# Shaping a helical minibinder against a terminase small subunit

The target is a terminase small subunit, a protein that helps package viral DNA. The binding site is mostly helical, with a hydrophobic centre and charged side chains around its rim.

Target sequence: MSEVTELENQKDQYKELIATRDAIKRLESNPDFKKVIIDQYCIKECARYIGVAGDPAVSKEDRDLALEMGKAGQHLKRWLNVSIRMGDHAENELPELENAITEVQSQSGE

Starting binder, 78 residues: KKKKKKKDEKEEKEEEIKDLKFLLKLLDKMEEEVKKLMKRSGGKSPEMKKQLEAFMIFLKNIKPIVKAMIKDIEEEMQ

The binder meets this site with two helices. Helix 1 lies along target residues that include A23, R26, L27 and W79, while helix 2 covers I37, Y41 and much of the stretch from D64 to L76. All structures and outcomes here are computed, and none has been measured.

Each variant makes one change to the binder and is compared with the parent sequence, meaning the best design so far.

## 1. What does D19S do in helix 1?

Result: The change is predicted to destabilize the complex. Binder D19 forms a salt bridge with target R26 and also touches L27. Serine is shorter and uncharged, so it cannot keep that charge pairing, which may be why the variant has no reliable binding pose.

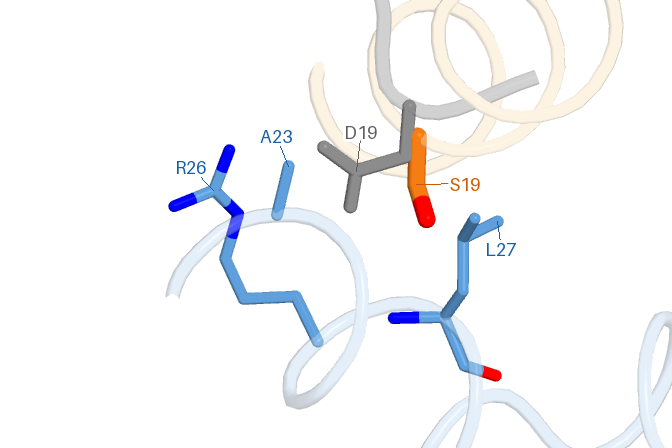
D19S overlaid on the parent's pose near target A23, R26 and L27, with the old side chain gray, the new one orange and target residues blue. These views use one predicted model apiece and draw its polar contacts as dashes; the text goes by what most predictions agree on, which may be fewer bonds.

## 2. How does F55M fare in helix 2?

Result: The modelled interface deteriorates. The ring of binder F55 rests against target A72 and H75. Methionine is also hydrophobic, but it is flexible and lacks a flat face. Its contacts cannot be read with confidence, because the binder's placement becomes uncertain.

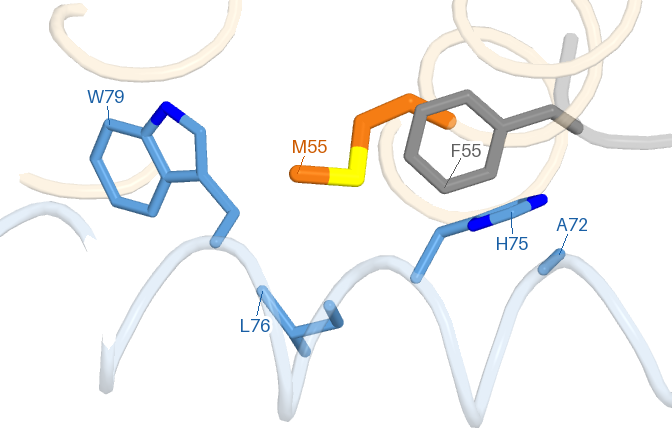
F55M beside target A72, H75, L76 and W79.

## 3. What happens with Q51H?

Result: The ranking is about the same, and the parent sequence stays. Binder Q51 hydrogen-bonds to target H75, whereas the new histidine bonds to target E68. Binder E33 and F55 also pick up contact with target W79. Trading one polar partner for another seems to be an even exchange.

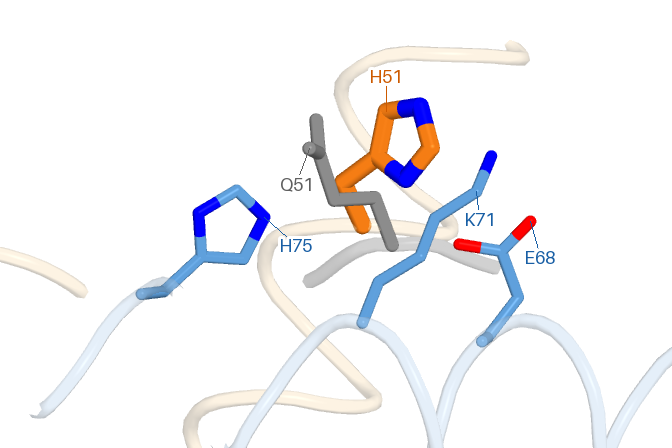
Q51H with target E68, K71 and H75.

## 4. What is the effect of F22I?

Result: The modelled interface improves, and F22I is carried forward. Isoleucine touches target T20 and A23, just as phenylalanine does. The differences lie elsewhere: binder E15, D19 and L20 gain contact with target R26, A23 and L27, respectively, while binder M69 loses target D32. The smaller side chain may let helix 1 settle closer.

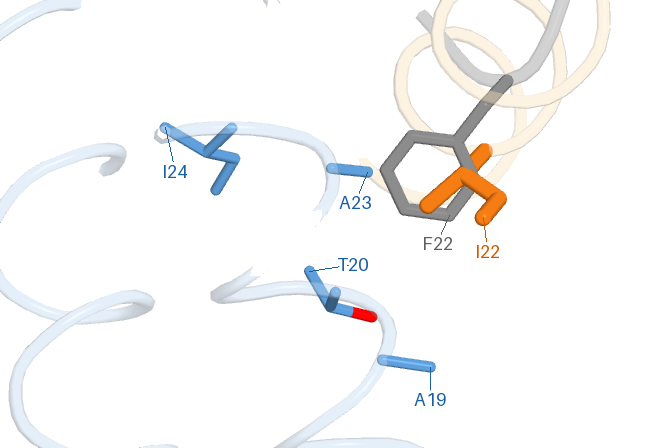
F22I against target A19, T20, A23 and I24.

## 5. What does the same swap do in helix 2, as F58I?

Result: This variant ranks far lower and cannot be placed reliably on the target. Binder F58 reaches target Y41, A72, G73 and L76. Alanine and glycine leave room for a large ring, and the shorter isoleucine probably cannot fill that space.

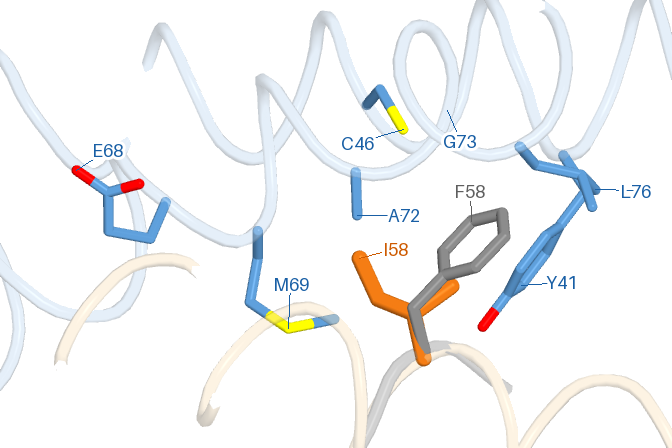
F58I overlaid on the parent's pose, among target Y41, C46, A72, G73 and L76.

## 6. How does D19F compare with the parent?

Result: The modelled interaction gets much weaker, with no dependable pose. In this parent, binder D19 touches target A23, R26 and L27 and keeps its salt bridge to the arginine. Both a small polar replacement and a large hydrophobic one rank lower, suggesting that the negative charge matters.

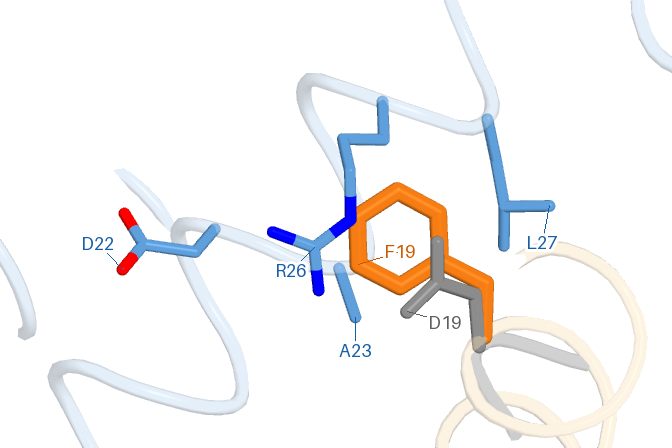
D19F overlaid on the parent's pose, near target D22, A23, R26 and L27.

## 7. Where does L20M leave the design?

Result: The modelled interface is essentially level with the parent's, so the change is not kept. Methionine preserves the leucine's contact with target L27, and one nonpolar side chain apparently stands in for the other. New contacts from binder Q51 to target E68 and binder M69 to target D32 bring no clear advantage.

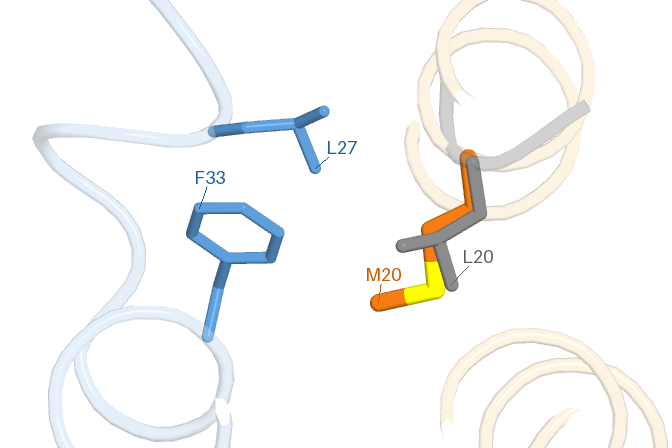
L20M next to target L27 and F33.

## 8. What follows from L26D?

Result: The change is predicted to destabilize the complex severely, leaving the binding pose in doubt. Binder L26 only grazes target T20, I24, L80 and S83, but those surroundings are largely nonpolar. Aspartate would probably shed water there without finding a compensating charge, and it is also a poorer helix former.

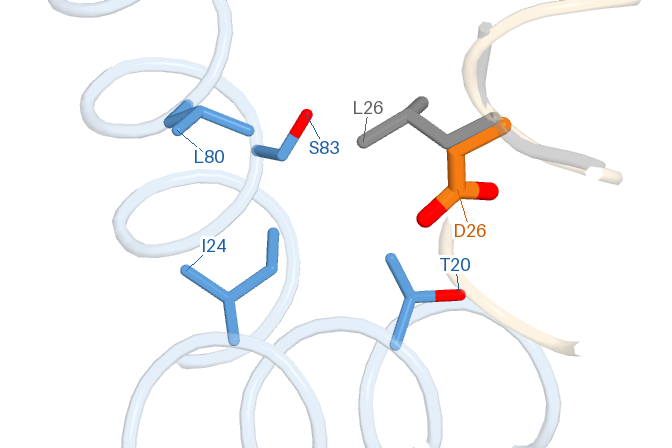
L26D overlaid on the parent's pose, with target T20, I24, L80 and S83.

## 9. What about L20K?

Result: Lysine is expected to hurt a great deal, and no trustworthy pose emerges. Binder L20 lies against hydrophobic target L27. Since methionine is tolerated here, a long, flexible chain seems acceptable, and the charged tip is the likelier problem.

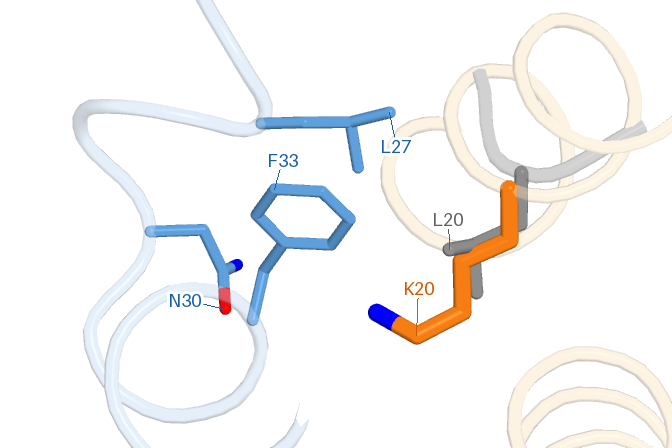
L20K overlaid on the parent's pose, near target L27, N30 and F33.

## 10. How does M30I affect the complex?

Result: The change is predicted to stabilize the complex substantially, and the parent sequence becomes F22I/M30I. Binder M30 touches target L76 and W79. Isoleucine keeps only W79, while binder F58 gains contact with target C46. A more compact, less flexible side chain may seat the helices better, though the contacts alone do not explain so large a gain.

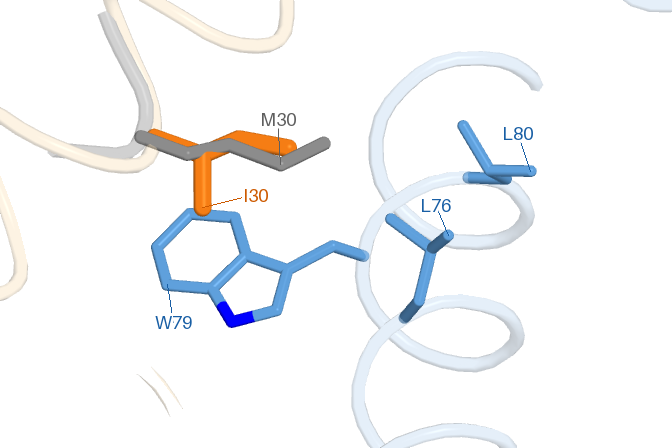
M30I beside target L76, W79 and L80.

## 11. What comes of E15D?

Result: The modelled interface deteriorates sharply. Binder E15 lies against target R26 and forms a salt bridge with it. Aspartate has the same charge but is one carbon shorter, and it makes no lasting contact with the target, so reach appears to matter. Binder F58 also loses target C46.

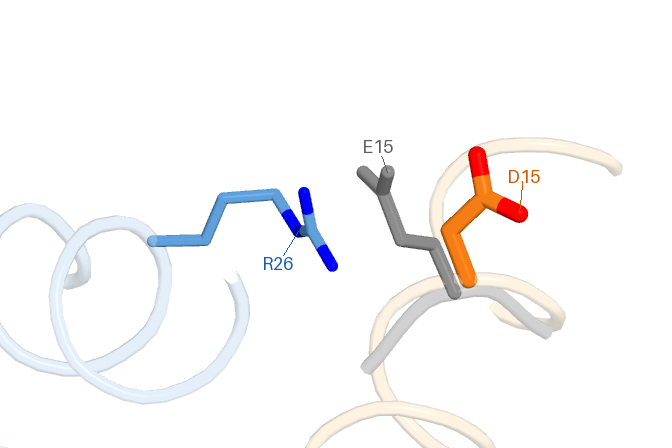
E15D and target R26.

## 12. How does F55L perform?

Result: The variant ranks far below the parent, and its position on the target is uncertain. Binder F55 now spans target A72, H75, L76 and W79. Neither leucine nor methionine replaces it successfully, which suggests that this patch suits a broad aromatic ring.

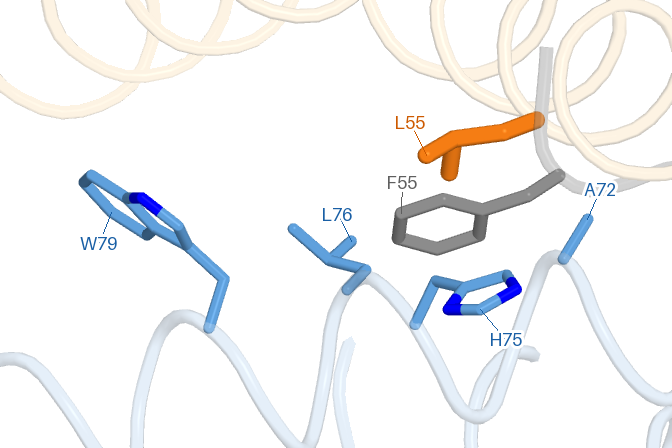
F55L with target A72, H75, L76 and W79.

## 13. What does I62M do?

Result: The modelled interaction weakens greatly, and the binder finds no well-defined pose. Binder I62 nestles against target I37 and Y41. Methionine keeps the nonpolar character but is longer and unbranched, so the loss may come down to shape.

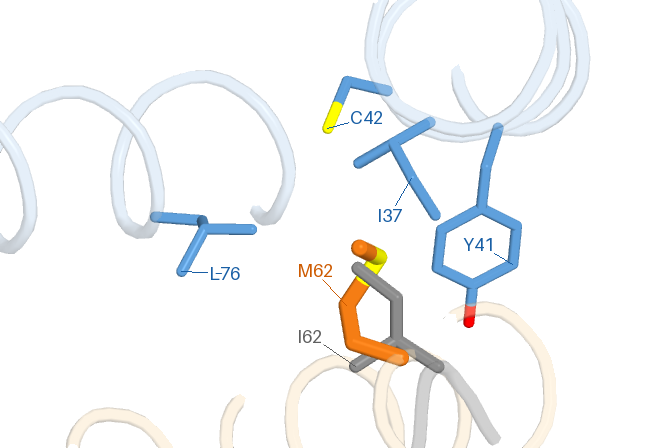
I62M overlaid on the parent's pose, near target I37, Y41, C42 and L76.

## 14. What is the outcome of I30V?

Result: Valine is expected to hurt considerably. Like isoleucine, it touches target W79, so the contacts do not account for the drop. With both the longer methionine and the smaller valine ranking well below isoleucine, this position seems to need a close match of size and shape.

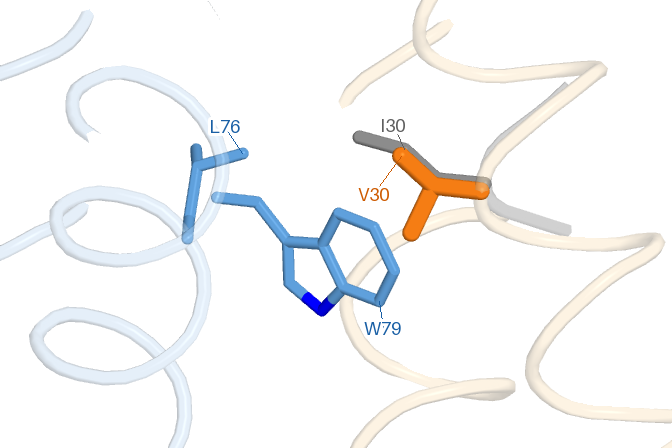
I30V beside target L76 and W79.

## 15. How does A54V play out?

Result: The modelled interface deteriorates markedly. Valine touches target E68 and M69, as alanine does, but binder F58 loses target C46. The extra bulk may hold helix 2 slightly away from the target, and valine is also less comfortable in a helix.

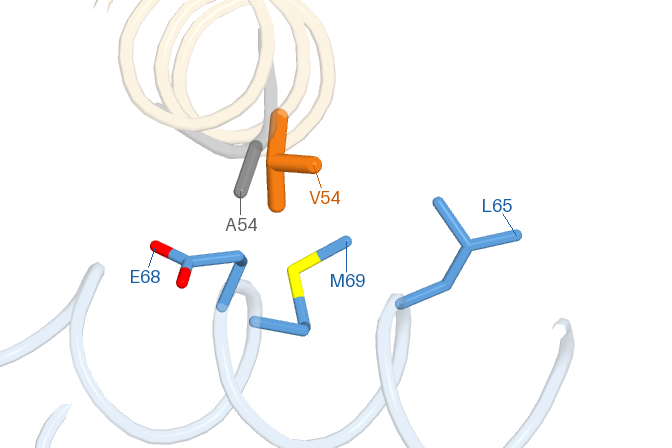
A54V against target L65, E68 and M69.

## 16. What happens with M38L in helix 1?

Result: The change is predicted to destabilize the complex strongly. Neither side chain makes sustained contact with the target, yet binder Q51 loses its hydrogen bond to target H75, and binder A54 and F58 lose target M69 and C46, respectively. Those losses are all in helix 2, hinting that M38 helps position it from within the binder.

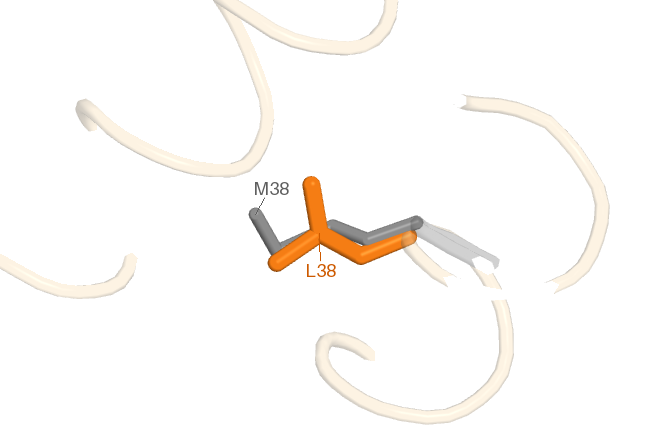
M38L with the old binder overlaid on the new pose and no target residue close enough to draw.

## 17. How does I62Y fare?

Result: This variant ranks much lower, with no credible pose. Tyrosine puts a large ring and a hydroxyl where binder I62 meets target I37 and Y41. Together with the methionine result, this suggests a snug spot that prefers a compact, branched side chain.

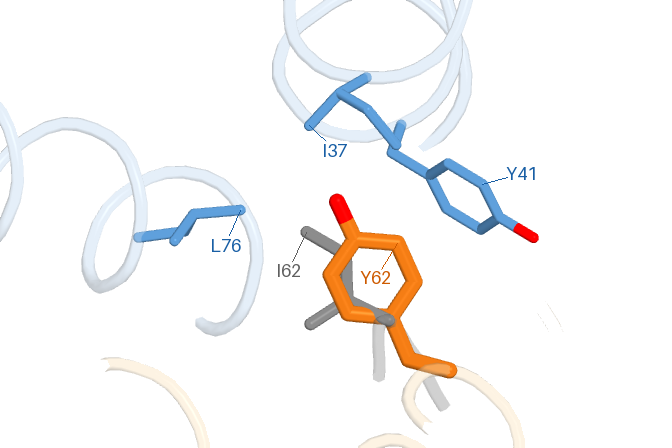
I62Y near target I37, Y41 and L76.

## 18. What does L23F do in helix 1?

Result: The modelled interaction gets stronger, and L23F is kept. Binder L23 touches target L27 and F33. Phenylalanine retains both and extends to target I37 and L80, apparently filling hydrophobic space that leucine leaves open. Binder K50 also gains contact with target E68.

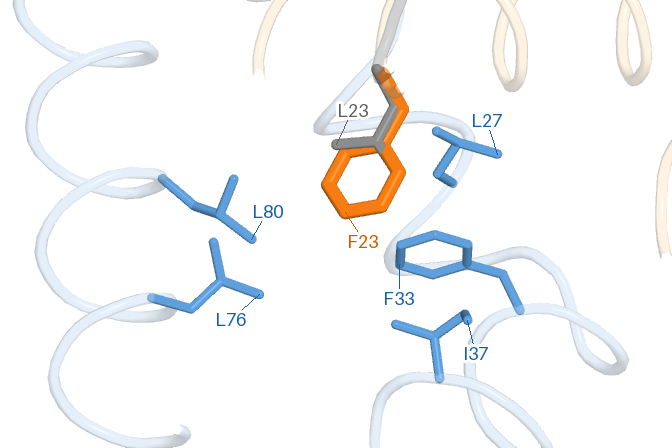
L23F among target L27, F33, I37, L76 and L80.

## What this target wants from a binder

The best design is F22I/L23F/M30I. It ranks far above the starting binder, and its interface is predicted with confidence.

Final sequence: KKKKKKKDEKEEKEEEIKDLKIFLKLLDKIEEEVKKLMKRSGGKSPEMKKQLEAFMIFLKNIKPIVKAMIKDIEEEMQ

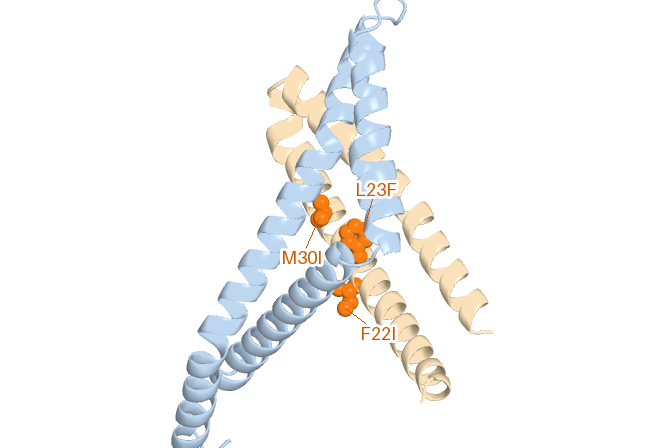
The final complex, with the target pale blue, the binder pale orange and the side chains that differ from the start as orange spheres.

The predictions favor a hydrophobic centre with aromatic rings in specific places. Binder F23 reaches target L27, F33, I37 and L80, binder F55 covers target H75 and W79, and binder F58 fills the space by target Y41, A72 and G73. Around those rings, they favor isoleucine at binder positions 22, 30 and 62, facing target A23, W79 and I37, respectively. Binder position 54 does better small, and positions 20 and 26 nonpolar.

At the rim, the predictions favor two acidic binder residues paired with target R26: glutamate at 15 for its reach, and aspartate at 19. Binder position 51 accepts either glutamine or histidine as a hydrogen-bonding partner.

The changes to avoid are removing the rings at binder positions 55 and 58, putting charge at 20 or 26, removing it at 19, and adding bulk at 54 or 62. Even conservative swaps deserve caution, since E15D, I30V and M38L are each predicted to weaken binding greatly, the last without steadily touching the target.